A nanobody against a Chryseobacterium lipoyl-binding domain

The surface this nanobody covers is a stretch of strand and loop beside a short helical turn, where methionine, proline and phenylalanine side chains lie among polar and charged ones. It belongs to our target, a lipoyl-binding domain-containing protein from Chryseobacterium. All the structures and binding outcomes we discuss come from computation, and none has been measured.

Here is the target sequence: MKIEEIRIPSMMGENVKVKKWYVKNNEMVKKNSLLVEIESGDFDMEINSNYSGKLKILLQEDSYGKTNDVLCTITY

And here is the starting nanobody: QVQLQESGGGLVQAGGSLRLSCAASGSKSSFTQAGWYRQAPGKQREFVAISYGGRNHYAGSVKGRFTISRDNAKNTVYLQMNSLEPEDTAVYYCNVDEGNKSYWGQGTQVTVSA

This is the structural model for those sequences.
């Protein structure tokens, strides 16, 4: 069993909104599934999964996080 | 400890092209994120491009003209800059994440003359 963390990238800075989750907590996702859109001051971005497995959401839609906070995990 | 060295900057006429390289040394694994930002004199640092989660994203001002790429075997990140404009004049910095640690380069100057 391996757990992979998907974190807020450092280029997004220290005030990052989780704008929308495209998948549900505990959903089985595939490699390249669209997961989440996050937003900082000047840009937003969408993040895909690099793994197939079970998704656990750690930062909820409309909440704020910062560089290196874990958005979700994928267990496979 | 990862160390980044940018190269490929210089003086170019408007309409020209440059390819920036960001070579990483000391890396133990592939980067989860790689990106570029720039800073012109008297202005705040500006997002240019990011590669993360299997997707590339660009600032609107460079979309269609700039392409980020990377070569994980060489631990090198590239920025291909086409159709350069005087407004692209800036120091360009690369940034990478390895695990939960972030690293920055010291920058390479790009100057676009009219």
């Amino acid at each position: 069993m391996k757990i992979e963390e998907i974190r807020i990238p450092s280029m997004m800075g220290e005030n990052v909104k989780v704008k929308k989750w495209y998948v549900k907590n505990n959903e089985m996702v595939k490699k390249n599934s669209l997961l989440v859109e996050i937003e900082s001051g000047d840009f937003d971005m969408e993040i895909n999964s690099n793994y197939s497995g079970k998704l656990k959401i750690l930062l909820q839609e409309d909440s704020y996080g910062k560089t290196n906070d874990v958005l979700c995990t994928i267990t496979y | 400890q990862v160390q980044l060295q940018e190269s490929g900057g210089g003086l170019v006429q408007a309409g020209g092209s440059l390819r920036l390289s960001c070579a990483a040394s000391g890396s133990k694994s592939s980067f989860t994120q790689a990106g570029w930002y720039r800073q012109a004199p008297g202005k705040q640092r500006e997002f240019v491009a990011i590669s993360y989660g299997g997707r590339n994203h660009y600032a609107g001002s460079v979309k269609g003209r700039f392409t980020i790429s990377r070569d994980n075997a060489k631990n090198t990140v590239y920025l291909q800059m086409n159709s350069l404009e005087p407004e692209d004049t800036a120091v360009y910095y690369c940034n990478v994440d390895e695990g939960n640690k972030s690293y920055w380069g010291q920058g390479t100057q790009v100057t676009v003359s009219a």

Numbering runs sequentially along each chain and follows no antibody convention. In the starting model, the binder's Q33, Y37, F47, I50 and N95 gather around the target's M11. The binder's CDR2 lies against target residues M45 to N48, while its CDR3 makes hydrogen bonds to the target's S10 and N68. Each variant adds a mutation to the best design so far and is compared with that design.

We begin with Q33R in CDR1, which is predicted to impair binding severely. The original glutamine rests on the target's P9 and M11 and hydrogen-bonds to the M11 backbone. With arginine, the binder has no reliable placement on the target. A long, charged side chain may be hard to accommodate against this largely nonpolar spot.

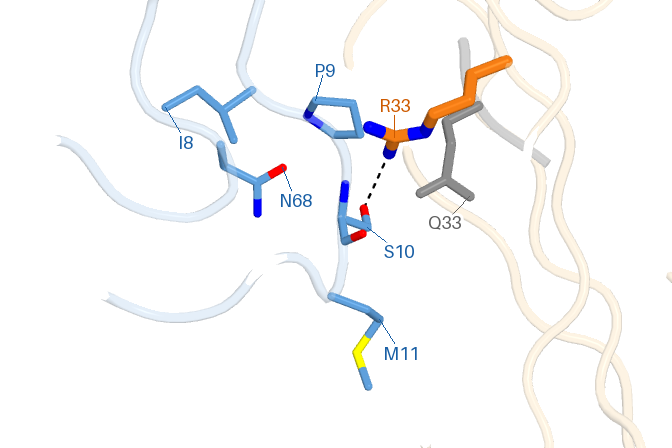
Q33R is shown near target residues P9, S10 and M11, with the old side chain in gray, the new one in orange and the target's residues in blue. The close-ups each come from a single predicted structure, whose polar contacts are dashed; the description keeps to bonds found in a majority of the models.

I50V, in CDR2, is computed to be strongly unfavorable. The isoleucine lies against a hydrophobic cluster formed by the target's P9, M11, F43 and M45. Valine is only a carbon smaller, yet the modelled complex becomes uncertain, which suggests that the fit here is exacting.

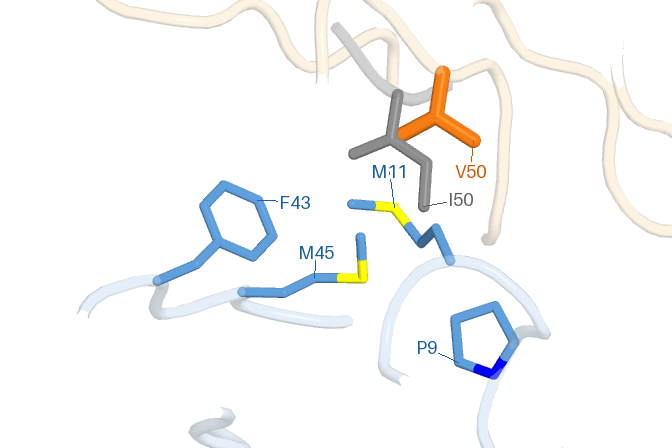
I50V is shown with target residues P9, M11, F43 and M45.

G35S, in CDR1, is predicted to impair binding. The glycine just grazes the target's M11, and serine makes no lasting contact. The binder shifts, and its Q33 loses both its packing on the target's P9 and M11 and its hydrogen bond to the M11 backbone. Glycine probably leaves room that even a small side chain intrudes on.

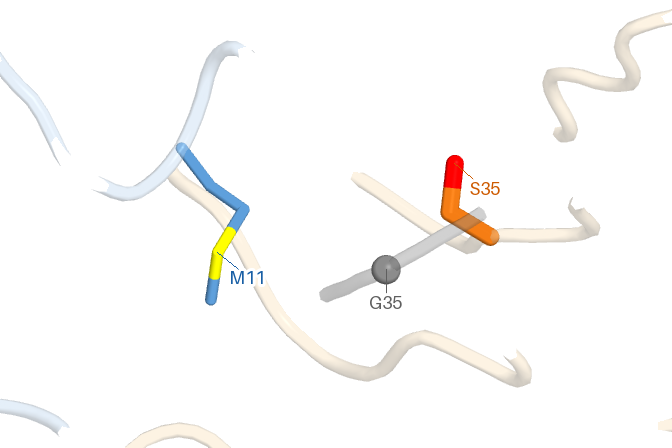
G35S is shown beside the target's M11.

For H57Y, in CDR2, the prediction is a large loss of binding. Histidine sits against the target's M45 and E46 and hydrogen-bonds to the E46 backbone. Tyrosine lies on F43 and M45 instead, without that bond. Binder residues I50, Y52 and R55 also lose contacts with the target's P9, R7 backbone and N48, respectively, so the larger ring seems to unsettle the whole loop.

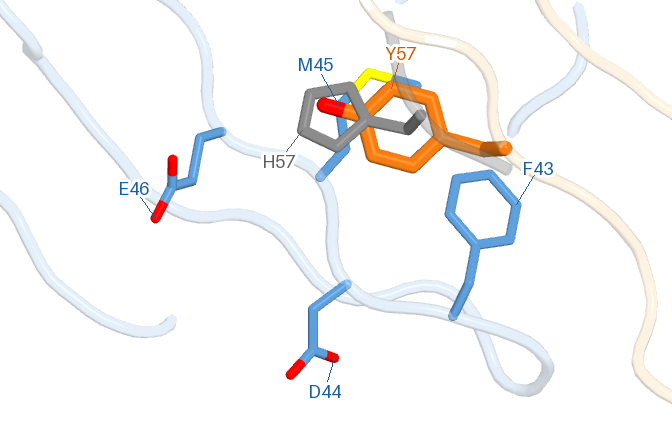
H57Y is shown with target residues F43, D44, M45 and E46.

G99D, in CDR3, is computed to be highly unfavorable. The glycine only brushes the target's N68, the aspartate finds no steady partner, and the binder's N95 comes away from the target's M11. These changes hardly explain so large an effect. The loop may need a backbone shape that glycine adopts more easily.

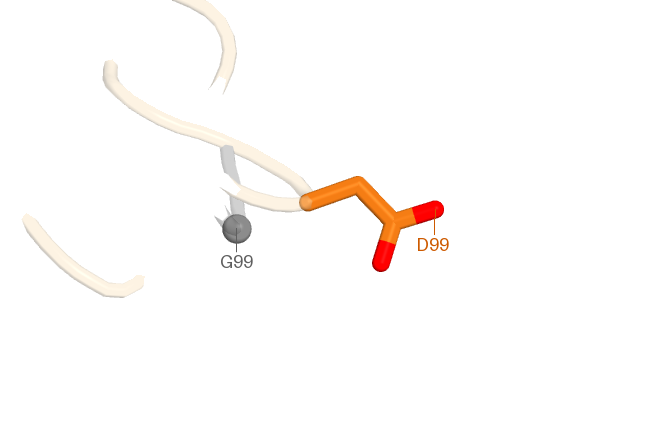
G99D is shown with no target residue near enough to be drawn.

I50Y is predicted to impair binding greatly. Where isoleucine nestles against the target's P9, M11, F43 and M45, tyrosine brings a bulky ring and a hydroxyl, and no dependable binding arrangement emerges. Taken with valine, this points to a site that is selective for size and shape.

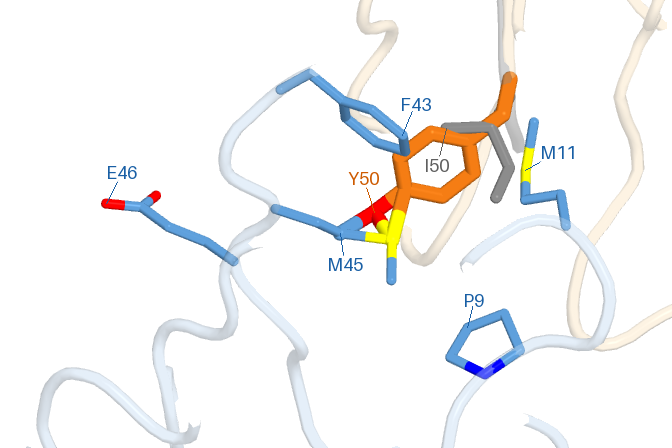
I50Y is shown with target residues P9, M11, F43, M45 and E46.

Q33M is computed to be unfavorable. Methionine keeps the glutamine's contact with the target's P9, but neither packs on M11 nor bonds to its backbone. Elsewhere, the binder's H57 loses its hydrogen bond to the target's E46 backbone, and its N95 leaves the target's M11. A long side chain may disturb its neighbours here even when it is nonpolar.

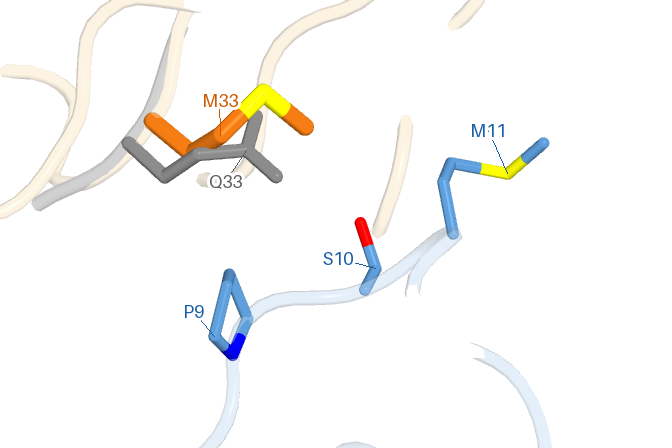
Q33M is shown with target residues P9, S10 and M11.

With N95W, in CDR3, binding is predicted to suffer badly. The asparagine hydrogen-bonds to the target's S10 while resting against M11. Tryptophan leaves the binder's position unresolved, plausibly because its large ring cannot fit where a compact amide serves both neighbours.

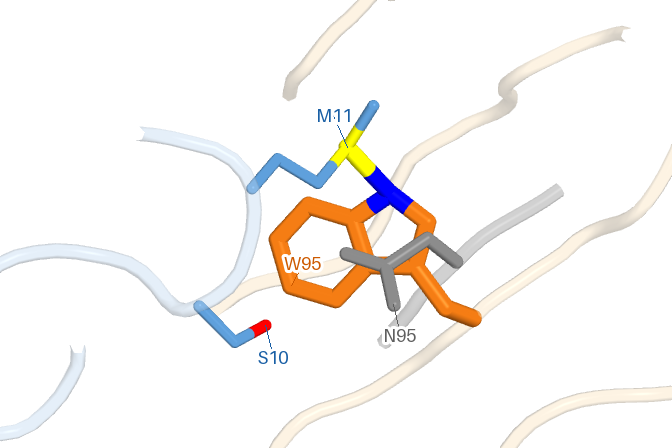
N95W is shown with target residues S10 and M11.

N100H, also in CDR3, is predicted to leave binding essentially unchanged. This position hydrogen-bonds to the target's N68 through its own backbone, so the bond survives the swap. Histidine adds packing against the target's R7, and the binder's Q33 gains a hydrogen bond to the target's S10. The extra contacts bring no clear computed advantage, and the asparagine stays.

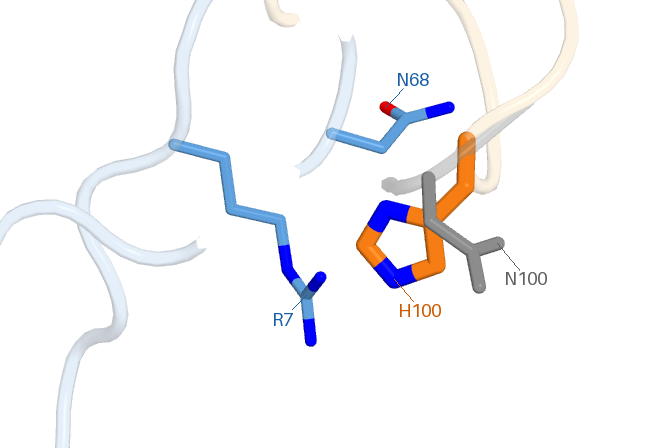
N100H is shown with target residues R7 and N68.

Y52I, in CDR2, is computed to be very unfavorable. The tyrosine lies across the target's P9, M45 and I47 and hydrogen-bonds to the backbone of R7. Isoleucine gives no trustworthy model of the complex. It remains hydrophobic, but it presumably cannot replace the tyrosine's reach, flat ring and hydroxyl.

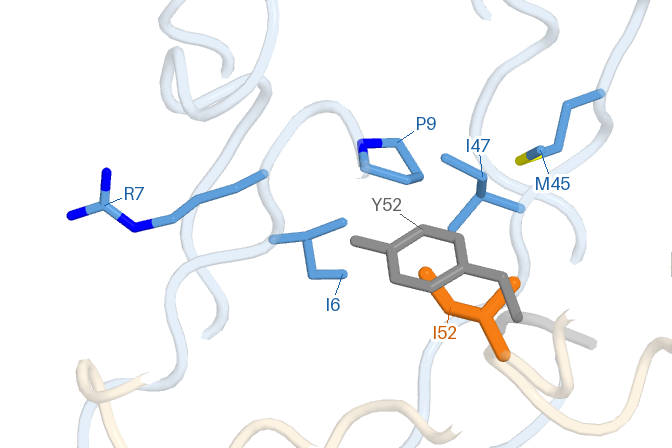
Y52I is shown with target residues I6, R7, P9, M45 and I47.

Y52N is predicted to impair binding sharply, again with no well-defined placement of the binder. Asparagine can form hydrogen bonds, but it is probably too short to reach the target's R7 backbone, and it offers little nonpolar surface to P9, M45 and I47.

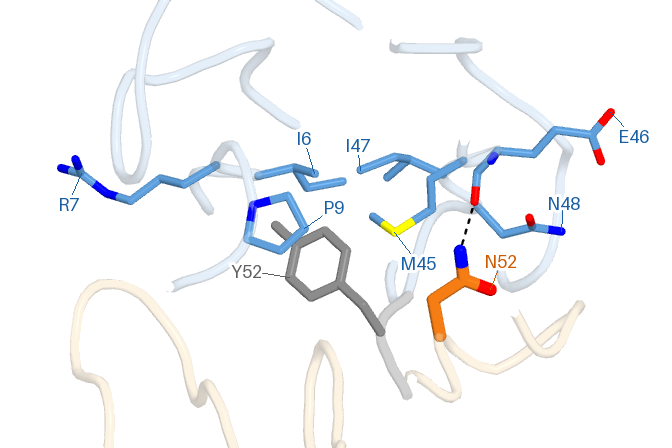
Y52N is shown with target residues including R7, P9, M45 and I47.

Q33E is computed to be strongly unfavorable, and the binder's position is uncertain. Glutamate has nearly the shape of glutamine, but it cannot donate a hydrogen bond to the target's M11 backbone, and it brings a charge next to P9 and M11. Since arginine fares similarly, burying a charge of either sign appears costly here.

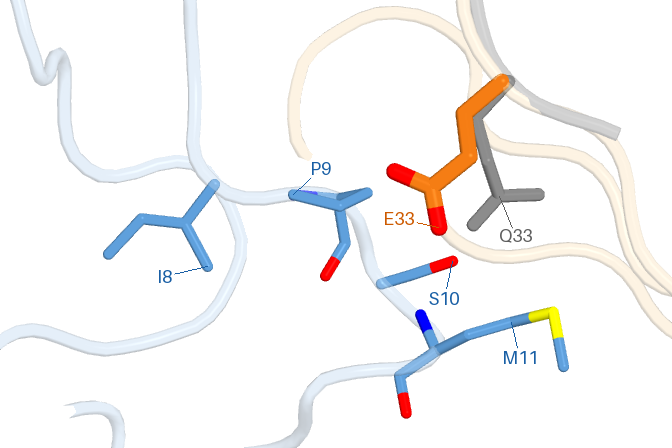
Q33E, laid onto the earlier design's pose, is shown with target residues I8, P9, S10 and M11.

Q33A is predicted to improve binding. Alanine gives up the glutamine's packing on the target's M11 and its hydrogen bond to that backbone, and it only skims P9. The contacts alone do not explain the gain. A small, uncharged side chain may let the surrounding residues settle better, which would fit the results for arginine, methionine and glutamate too. This variant becomes the best design so far, and A33 is carried forward.

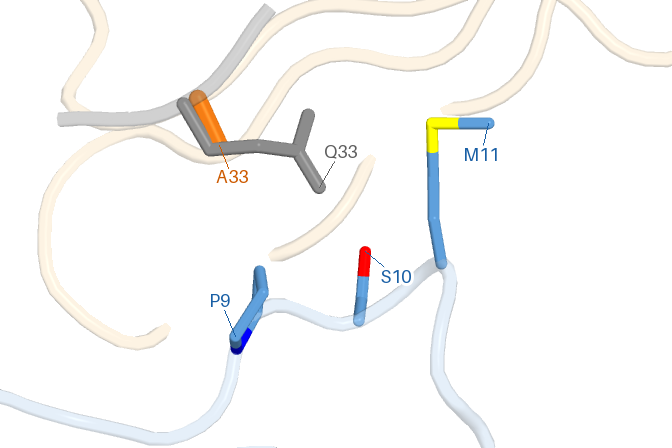
Q33A is shown with target residues P9, S10 and M11.

On that background, N95I is predicted to impair binding. Isoleucine keeps the packing on the target's M11 but cannot hydrogen-bond to S10. The binder's S102 also lets go of S10, and a salt bridge between the binder's framework residue R45 and the target's D42 disappears, although the binder's R55 gains packing on the target's E46. As with tryptophan, the inference is that this spot suits a compact polar side chain.

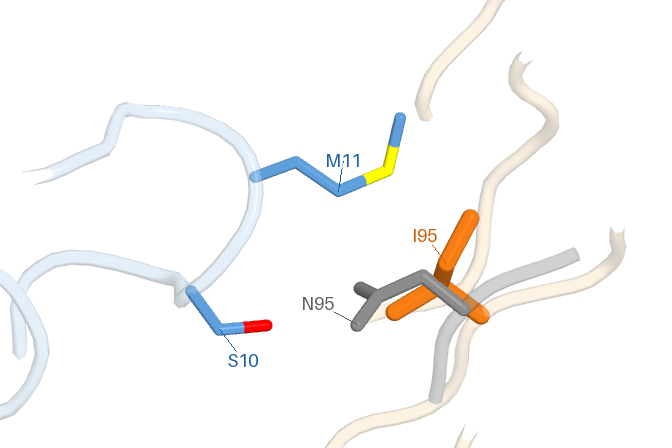
N95I is shown with target residues S10 and M11.

S102I, in CDR3, is computed to be severely unfavorable. The serine hydrogen-bonds to the target's S10, and with isoleucine the complex can no longer be modelled with confidence. A branched hydrocarbon removes the hydroxyl and probably crowds the polar groups gathered there.

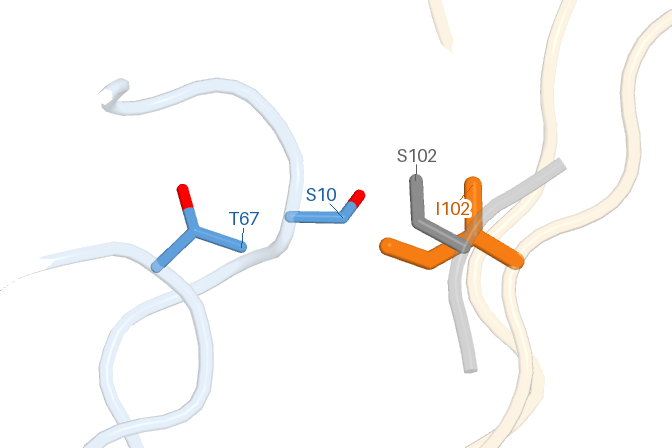
S102I is shown with target residues S10 and T67.

S102T is predicted to impair binding heavily. Threonine has a hydroxyl, yet it only presses against the target's S10 without the serine's hydrogen bond. The binder's R55 gains packing on the target's E46, but its Y37 and R45 lose their polar links to the target's D42, and its I50 leaves the target's F43. Threonine and isoleucine both branch next to the backbone, and there may be no room for that branch.

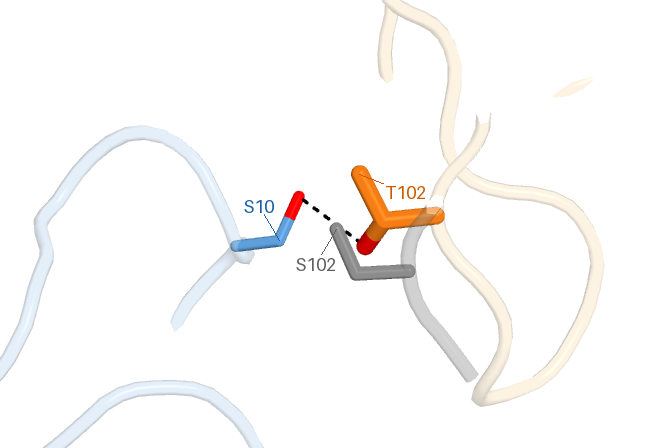
S102T is shown beside the target's S10.

G53R, in CDR2, is computed to be favorable. In the best design so far, the glycine only lightly touches the target's N50. Arginine forms a salt bridge with the target's E4, lies along I6 and hydrogen-bonds to the N48 backbone, while its own backbone bonds to N50. The binder's R55 also gains hydrogen bonds to the target's S49 backbone and N50. Arginine seems well matched to this edge, with a hydrocarbon stem for the isoleucine and a positive tip for the glutamate. R53 joins A33 in the best design so far.

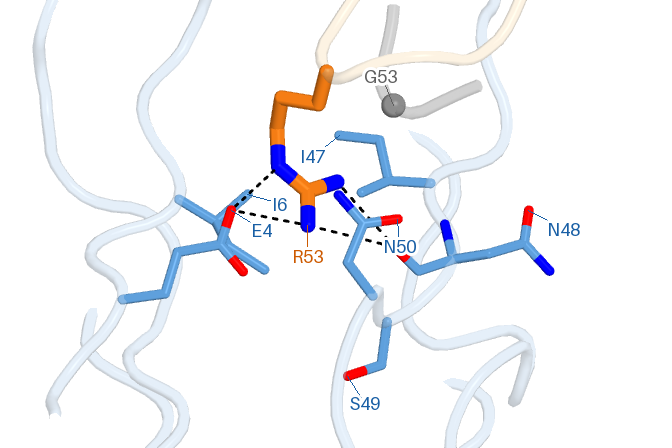
G53R is shown with target residues including E4, I6, N48 and N50.

Y52V is predicted to impair binding by a wide margin. Valine still contacts the target's P9, M45 and I47, but the tyrosine's hydrogen bond to the R7 backbone is gone. Its neighbours rearrange. The binder's R53 trades its bonds involving backbone atoms at the target's N48 and N50 for a different bond to N50. The binder's R55 exchanges the target's N32 for a salt bridge with E46, and its I50 gains packing on the target's M45. Together with isoleucine and asparagine, this suggests that tyrosine's combination of ring and hydrogen bond helps position the loop.

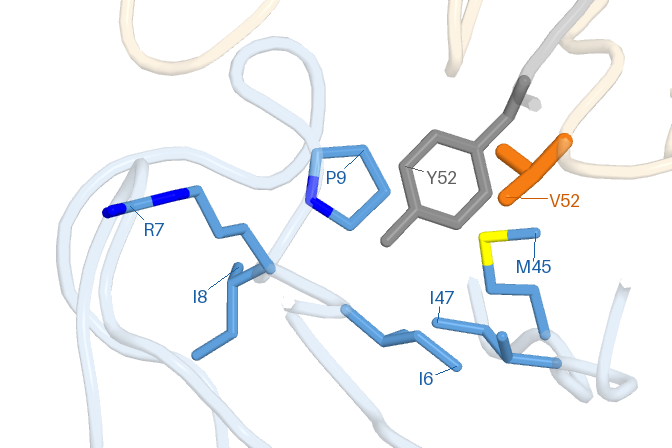
Y52V is shown with target residues including R7, P9, M45 and I47.

The best design overall carries Q33A and G53R. It has a confidently modelled interface and is predicted to bind far better than the starting nanobody.

Here is its sequence: QVQLQESGGGLVQAGGSLRLSCAASGSKSSFTAAGWYRQAPGKQREFVAISYRGRNHYAGSVKGRFTISRDNAKNTVYLQMNSLEPEDTAVYYCNVDEGNKSYWGQGTQVTVSA

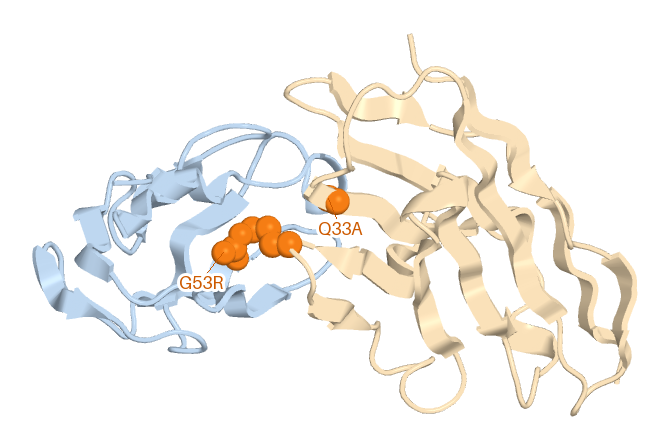
The whole final complex is shown with the target in pale blue, the binder in pale orange and the side chains changed by Q33A and G53R as orange spheres.

So what does this target want from a binder? The predictions favor a closely fitted hydrophobic centre, with the binder's Y37, F47 and I50 around the target's M11, and isoleucine preferred at position 50 to valine or tyrosine. They favor tyrosine at binder position 52, covering the target's P9, M45 and I47 while bonding to the R7 backbone, and histidine over tyrosine at binder position 57, against the target's M45.

At the target's S10, the predictions favor compact hydrogen-bonding partners, supplied by the binder's N95 and S102 alongside D97, which was not varied. At the edge, they favor arginine at binder position 53, reaching the target's E4 and I6. In the final model the binder's R55 adds hydrogen bonds nearby, and its R45 pairs with the target's D42. Binder position 100 works through its backbone and accepts asparagine or histidine.

Finally, the predictions favor leaving space, with alanine at binder position 33 and glycine at 35 and 99. They argue against long or charged side chains at 33, bulky or purely hydrophobic ones at 95, branching at 102, and smaller substitutes for the tyrosine at 52.